Editing a minibinder against a Desulfobulbus Hpt domain

The starting design is a 91-residue helical minibinder set against an Hpt domain-containing protein from Desulfobulbus sp. All structures and effects on binding described here come from computation, not measurement.

Target sequence: MKGQTYRQTIRDHLASAYLLTEEKIDAVLPAFLDTLLAHMLRLEKNLADNDLEQLAKSGHVLKGALLNLGLHELADMAHAIEQCCATPATVPELPQQVSRLRTEIASFTRQAPRRTKQR

Starting binder: MSEKEEKELDESAEEFADKMFESALKLVEEFAEEIKDPDAKEVLRELMKKHGVTPRELMAFVLGFFDFEDEEFKKMGAYLLILASELLDEQ

Predicted structure:
Amino acid sequence: MKGQTYRQTIRDHLASAYLLTEEKIDAVLPAFLDTLLAHMLRLEKNLADNDLEQLAKSGHVLKGALLNLGLHELADMAHAIEQCCATPATVPELPQQVSRLRTEIASFTRQAPRRTKQR
Amino acid sequence: MSEKEEKELDESAEEFADKMFESALKLVEEFAEEIKDPDAKEVLRELMKKHGVTPRELMAFVLGFFDFEDEEFKKMGAYLLILASELLDEQ
């Protein structure tokens, strides 16, 4: 699934760039995903408020967080949103650009809680 | 995931980010003033207790808010990740 691929990309990055062991990655990953979700929610709020200045700032913050976790393709999408905010002719593209990024972020940050089933 | 479960997840993520911004930012500012202390790990432990920030939360704050393209943030972030990772082992 796409969400598992993103999570594996994050794990590989955390291990290689920051030398975290698998055990530590397991311990901290939920907090990293919560942070990404919070950034995405802020981006969506700023779009809904039509606040282009804050939308650009939240796009910049989200880009940085995505880069820090090794999600370069998603960081490019956040960067494009930031650029659209600075380019009046492209402002009408923002709802679609934000929606596309939300779909990708949601695929690995909004997974349902996993419960062990008794068999 | 149901709409109720998604709303609860969103609220949890927002609460986590708000706590991290308020408490972890202040912790990092205080740590930066004391970074030359020969006992940096103990300083960090005391600041984490003072501000109610766990090692996991500090690591998430660094990766979620630091601009690693800036050399100063990169140096401080890497240092905090190392120290927080060591403190995580002690839990």
């Amino acid at each position: 699934m796409k969400g598992q691929t993103y999570r594996q990309t994050i794990r590989d990055h955390l291990a290689s760039a920051y030398l975290l062991t698998e055990e530590k990655i397991d311990a901290v990953l939920p907090a990293f995903l919560d942070t990404l979700l919070a950034h995405m929610l802020r981006l969506e709020k700023n779009l809904a408020d039509n606040d282009l200045e804050q939308l650009a700032k939240s796009g910049h913050v989200l880009k940085g967080a995505l880069l820090n976790l090794g999600l370069h393709e998603l960081a490019d999408m956040a960067h494009a949103i930031e650029q659209c905010c600075a380019t009046p002719a492209t402002v009408p593209e923002l709802p679609q650009q934000v929606s596309r990024l939300r779909t990708e972020i949601a695929s690995f940050t909004r997974q349902a809680p996993r419960r062990t089933k008794q068999r | 995931m149901s709409e109720k479960e998604e709303k609860e997840l969103d609220e949890s993520a927002e609460e986590f980010a708000d706590k991290m911004f308020e408490s972890a930012l202040k912790l990092v500012e205080e740590f930066a003033e004391e970074i030359k202390d020969p006992d940096a790990k103990e300083v960090l432990r005391e600041l984490m207790k003072k501000h109610g920030v766990t090692p996991r939360e500090l690591m998430a704050f660094v990766l979620g808010f630091f601009d690693f393209e800036d050399e100063e943030f990169k140096k401080m972030g890497a240092y905090l990740l190392i120290l927080a990772s060591e403190l995580l082992d002690e839990q």

The binder's first helix lies along the target's Ala31, Asp34, Leu37 and Leu41 and reaches its Arg110. The third helix covers a largely nonpolar patch around the target's Val28, Phe32 and Leu69, with backbone hydrogen bonds to target His39 and Asn68. The fourth meets the target's Tyr18 and Lys24. Each step edits the binder and is compared with the reference, the best design so far, which is initially the starting design.

Q: What happens with glutamate in place of both Leu9 and Asp10, in the first helix?

A: The pair is predicted to be harmful and is dropped. Leu9 rests against the target's Leu37 and Arg110, whereas Glu9 only grazes Arg110 and Gln111. Glu10 still touches target Leu41, but its salt bridge moves from Arg110 to Arg102. Losing leucine's nonpolar contact is a plausible cost.

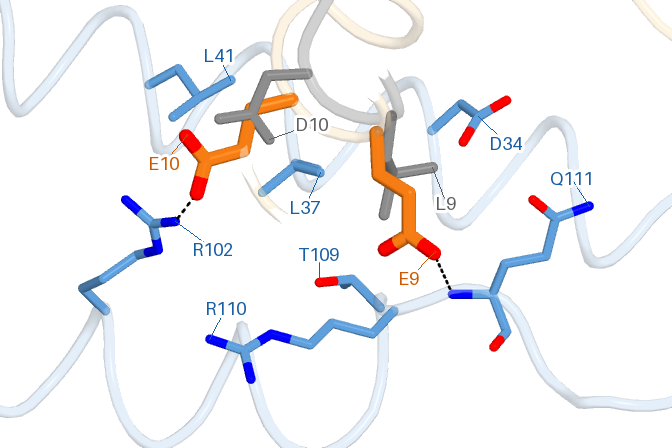
Glutamate in place of Leu9 and Asp10 near target Leu37, Leu41, Arg102 and Arg110, with old side chains gray, new ones orange and target residues blue. Each close-up shows one of several predicted models, with close polar atoms joined by dashes; the text follows the consensus of the predictions, so the two can differ.

Q: What about tyrosine in place of Met1, at the start of the chain?

A: This variant underperforms in silico and is set aside. Met1 lies against the target's Arg110 and Gln111. The tyrosine variant has no reliable modelled placement, so its contacts cannot explain the result.

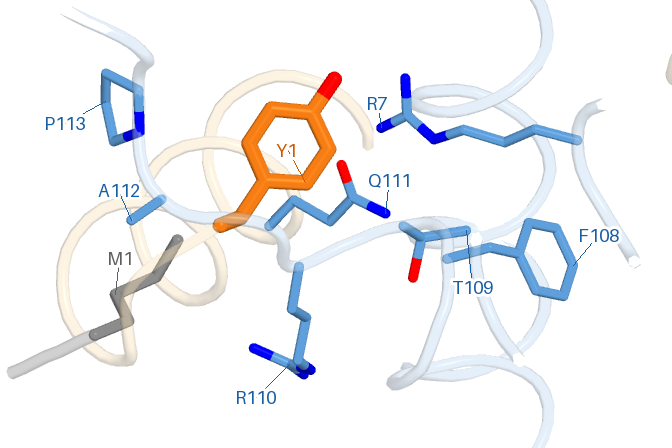
Tyrosine in place of Met1, overlaid on the reference pose near target Arg110 and Gln111.

Q: How does the design fare with leucine in place of Asp10 and arginine in place of Met59?

A: It underperforms by a wide margin in silico, and the reference stays. Asp10 forms a salt bridge with target Arg110, while Met59, in the third helix, nestles among target Leu20, Val28 and Phe32. The variant's pose is uncertain, but removing a charge pair and putting a charge into a greasy patch could each be costly.

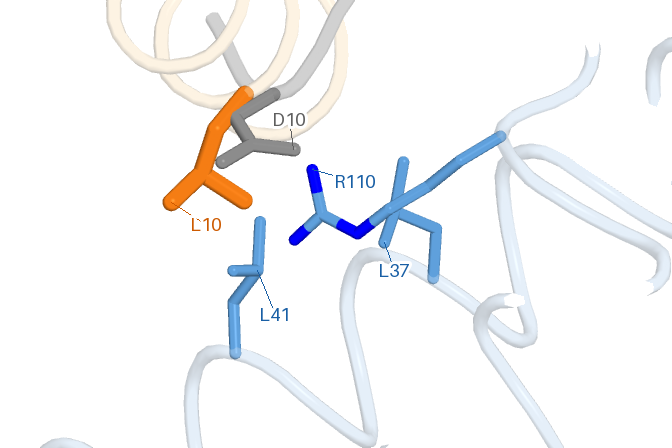
Leucine in place of Asp10, overlaid on the reference pose beside target Leu37, Leu41 and Arg110.

Q: What does arginine in place of Leu88, in the fourth helix, do?

A: The edit is predicted to be very harmful and is discarded. Leu88 only brushes the target's Lys24, Ala27 and Val28. Arginine might be repelled by Lys24, though without a trustworthy pose this remains a guess.

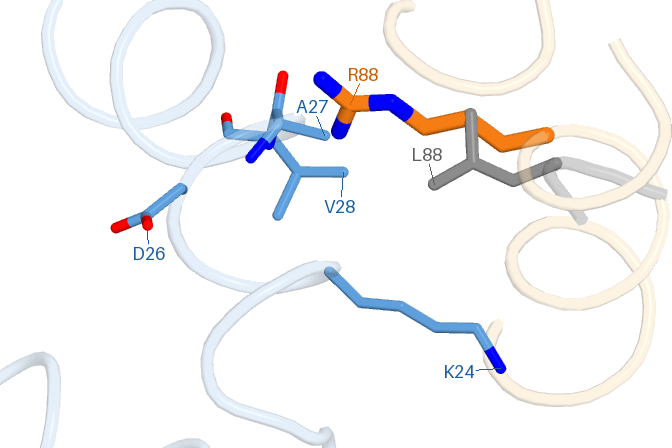
Arginine in place of Leu88, overlaid on the reference pose near target Lys24, Ala27 and Val28.

Q: And arginine in place of Glu14, with tyrosine in place of Arg56?

A: Together they are predicted to be harmful, so neither is kept. Glu14 touches target Leu41, and Arg56, in the third helix, hydrogen-bonds to the backbone of target Ala27 and leans on Val28. Tyrosine may be unable to reproduce that bond, but the variant cannot be placed with confidence.

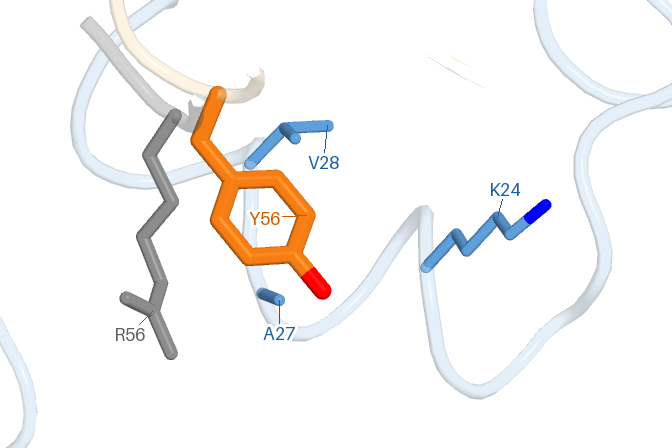
Tyrosine in place of Arg56, with target Lys24, Ala27 and Val28.

Q: What comes of glutamate in place of Asp10 and valine in place of Leu63?

A: The combination is predicted to be harmless, with no real gain, and the reference stands. Glu10 again trades target Arg110 for Arg102. In the third helix, Val63 keeps leucine's contacts with target Phe32 and Leu69 and its backbone bond to Asn68, but falls short of Tyr18. Binder Leu88 settles against target Lys24. Since Glu10 is tolerated here, Glu9 becomes the likelier cause of the first step's loss.

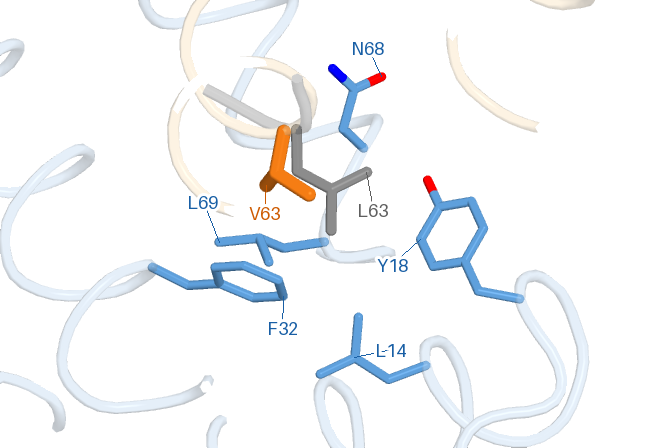
Valine in place of Leu63 among target Tyr18, Phe32, Asn68 and Leu69.

Q: How does isoleucine in place of Leu81, in the fourth helix, compare?

A: It outperforms in silico and becomes the reference. Both side chains sit against target Tyr18, while binder Phe68 loses touch with that ring. Isoleucine's different branching may fit better, but the contacts do not explain the gain.

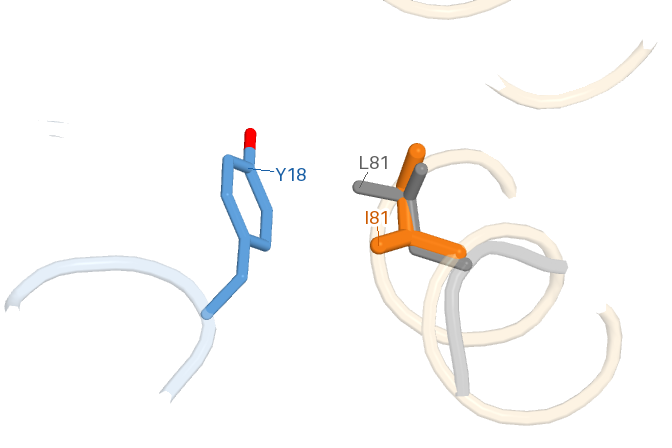
Isoleucine in place of Leu81 beside target Tyr18.

Q: What follows from methionine in place of Glu14 and asparagine in place of Phe65?

A: These edits are predicted to be helpful, and both carry forward. Met14 extends glutamate's contact with target Leu41 to Arg42 and Lys45, whose long side chains offer nonpolar surface. In the third helix, Phe65 rests on target His39, which Asn65 merely skims. Binder Phe21 now meets target Thr35 and His39, and binder Phe68 regains Tyr18, while Met1 and Leu9 lose target Arg110 and Leu9 also leaves Leu37. The credit cannot be divided between the edits.

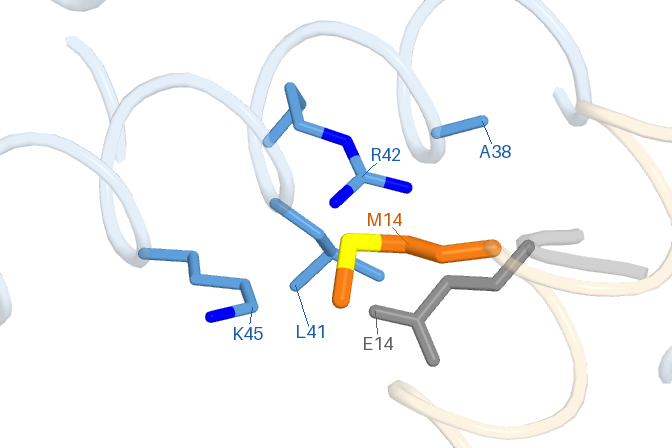
Methionine in place of Glu14, with target Ala38, Leu41, Arg42 and Lys45.

Q: What about leucine in place of Ala13 and valine in place of Leu63?

A: The new design strongly outperforms in silico and takes over as the reference. Ala13 has no lasting target contact by now, whereas Leu13 reaches from the first helix to target Asp34, Leu37 and Ala38. Val63 gives up target Tyr18 but retains Phe32, Asn68 and Leu69. Binder Ser85 and Leu88 lean on target Lys24, though Ser85 loses its hydrogen bond there. Valine's earlier neutral showing suggests that Leu13 matters more, but neither is tested alone.

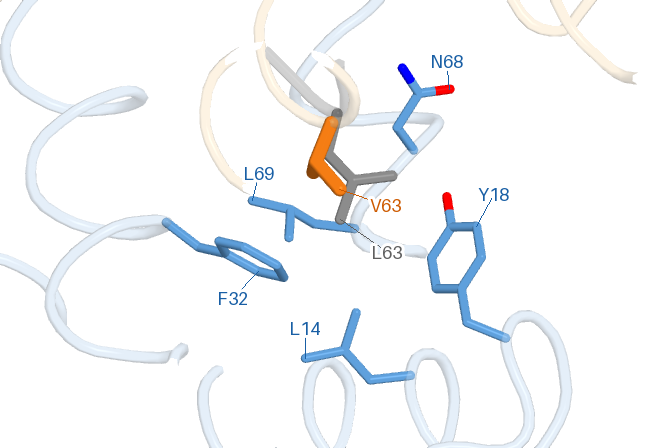
Valine in place of Leu63, with target Tyr18, Phe32, Asn68 and Leu69.

Q: What is the effect of tyrosine in place of Leu13 and glycine in place of Asn65?

A: A large harmful effect is predicted, and the reference is unchanged. Tyr13 touches only target Asp34, forfeiting Leu37 and Ala38, perhaps because its ring fits poorly. Asn65 hydrogen-bonds to target His39 in the current reference; glycine has no side chain to do so and may also loosen the helix.

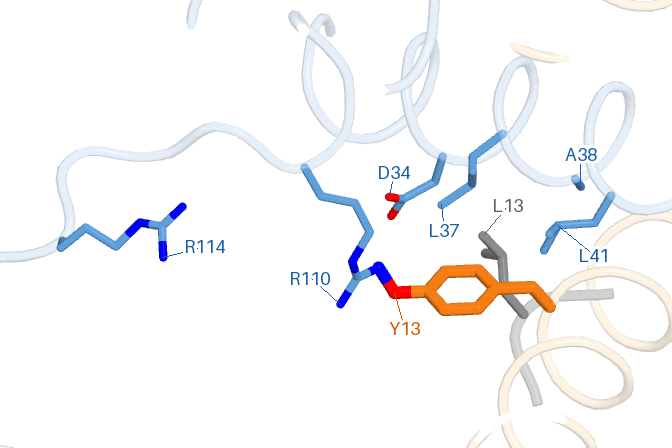
Tyrosine in place of Leu13 near target Asp34, Leu37 and Ala38.

Q: How about asparagine in place of Leu13, leucine in place of Phe16 and glutamate in place of Ala60?

A: This set underperforms badly in silico and is not adopted. Polar Asn13 holds none of leucine's contacts, and position 16 has no stable target partner before or after. Glu60, in the third helix, touches target Ala31 and Phe32 as alanine does, probably an unfavorable setting for a charge. Binder Asn65 also loses its bond to target His39.

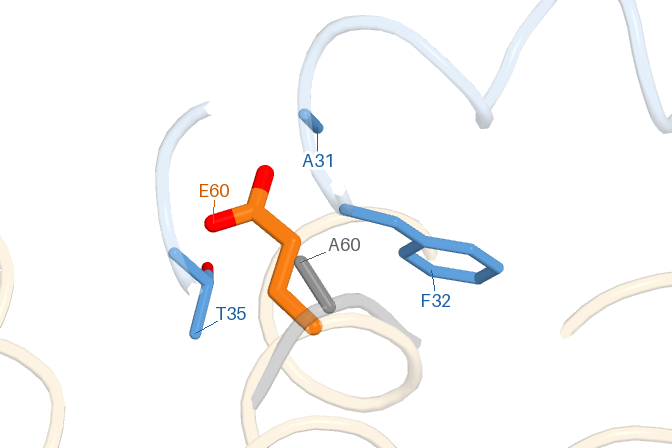
Glutamate in place of Ala60 beside target Ala31, Phe32 and Thr35.

Q: What happens with glycine in place of Ala60 and lysine in place of Ser85?

A: The two are predicted to be severely harmful and are left behind. Without alanine's methyl group, position 60 loses target Ala31 and scarcely reaches Phe32. In the fourth helix, Lys85 exchanges serine's hydrogen bond with target Lys24 for one to the backbone of Tyr18, and touches Leu20 and Lys24. Looser packing and neighboring positive charges could both contribute.

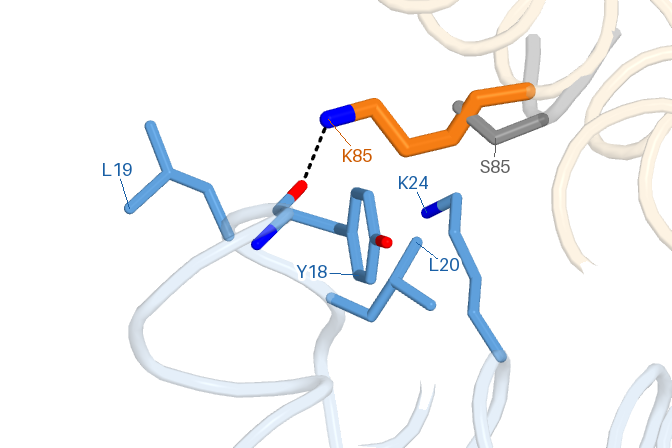
Lysine in place of Ser85 near target Tyr18, Leu20 and Lys24.

Q: What does asparagine in place of Glu6, in the first helix, do?

A: It is predicted to be harmless, leaving the design about level, and is not retained. Glu6 forms a salt bridge with target Arg110, while Asn6 finds no regular partner. That bridge apparently contributes little.

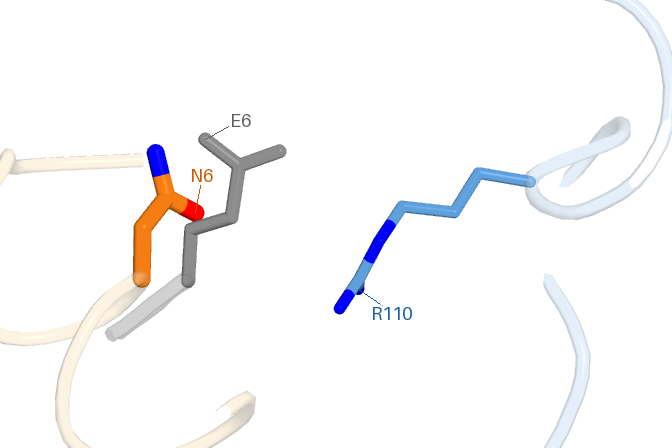
Asparagine in place of Glu6 near target Arg110.

Q: And serine in place of both Glu8 and Thr54, with glutamine in place of Met59?

A: In silico the variant underperforms heavily, so the reference holds. Positions 8 and 54 lack consistent target contacts either way. Gln59 keeps target Phe32 but loses Leu20 and Val28, and binder Leu88 leaves target Lys24. As with arginine earlier, a polar group probably suits this patch poorly, although the serines could affect the binder's fold.

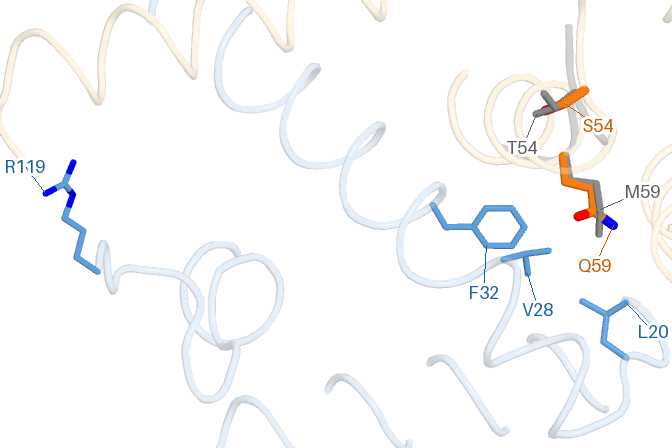
Glutamine in place of Met59 and serine in place of Thr54, with target Leu20, Val28 and Phe32.

Q: What results from tyrosine in place of Glu3, glutamine in place of Glu69 and leucine in place of Ala78?

A: The trio is predicted to be helpful and forms the new reference. Position 3 has no sustained target contact either way, and loop position 69 sheds a faint one with target Leu67. Leu78, in the fourth helix, reaches target Tyr18, which alanine does not. Binder Val63 also meets that ring, and Ser85 hydrogen-bonds to target Lys24. Fuller enclosure of Tyr18 is a likely explanation, though no edit is isolated.

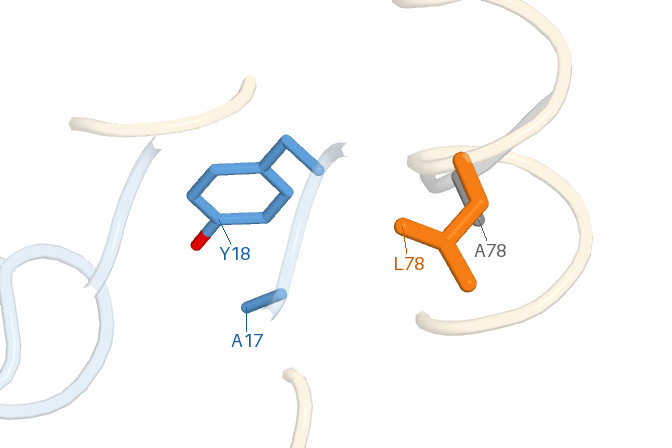
Leucine in place of Ala78 beside target Ala17 and Tyr18.

Q: How do alanine in place of Phe16 and threonine in place of Phe21 fare?

A: They underperform in silico and are dropped. Thr21 cannot maintain phenylalanine's contacts with target Thr35 and His39, presumably because it is too short. Position 16 has no regular target contact, but losing its ring might disturb the binder's own packing.

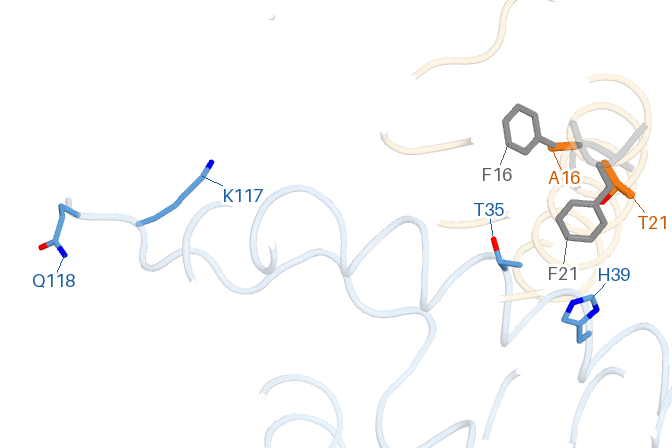
Alanine in place of Phe16 and threonine in place of Phe21, with target Thr35 and His39.

Q: What about tryptophan in place of Phe21 and leucine in place of Phe68?

A: The predicted effect is harmless but no improvement, so the reference remains. Trp21 keeps target Thr35 and His39 and adds Ala38. In the loop, Leu68 touches target Tyr18 and Asn68 just as phenylalanine does. Both positions seem to accept another sizeable nonpolar side chain.

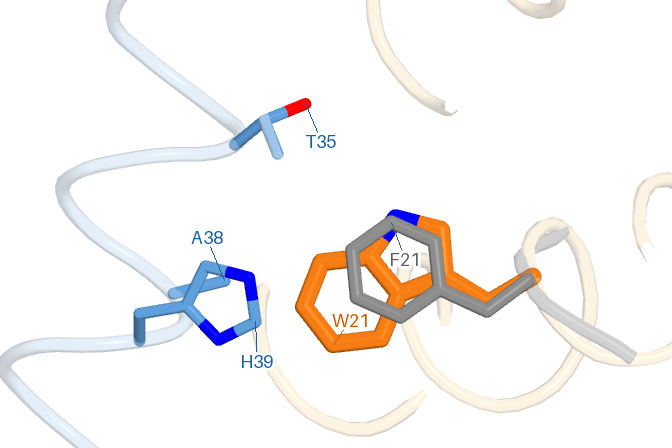
Tryptophan in place of Phe21 beside target Thr35, Ala38 and His39.

The best design overall carries Tyr3, Leu13, Met14, Val63, Asn65, Gln69, Leu78 and Ile81. It far outperforms the starting design in silico, with a confidently modelled interface.

Final binder: MSYKEEKELDESLMEFADKMFESALKLVEEFAEEIKDPDAKEVLRELMKKHGVTPRELMAFVVGNFDFQDEEFKKMGLYLIILASELLDEQ

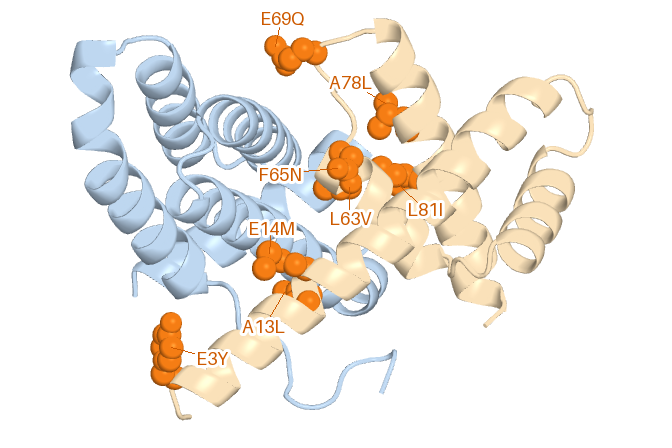
The final complex, with the target pale blue, the binder pale orange and side chains that differ from the start as orange spheres.

Q: What does this target want from a binder?

A: The predictions favor well-fitted nonpolar side chains. In the binder's first helix, that means leucine at 13 against target Leu37 and Ala38, methionine at 14 against Leu41 and Arg42, and an aromatic ring at 21 against Thr35 and His39. In its third helix, Met59, a small Ala60 and valine or leucine at 63 cover target Phe32 and its neighbors. Binder Leu78, Ile81 and a nonpolar residue at 68 surround target Tyr18.

Polar contacts complete the modelled interface. Binder Asp18 pairs with target Arg42, Arg56 bonds to the Ala27 backbone, Asn65 bonds to His39, and Ser85 and Asp89 engage Lys24. The binder's backbone also bonds to target His39 and Asn68.

The predictions disfavor polar or charged residues at binder position 59, glutamate or glycine at 60, tyrosine or asparagine at 13, a short side chain at 21, and positive charges at 85 or 88 beside target Lys24. Of these, only arginine at 88 is tested alone, so the rest are inferences from combined edits.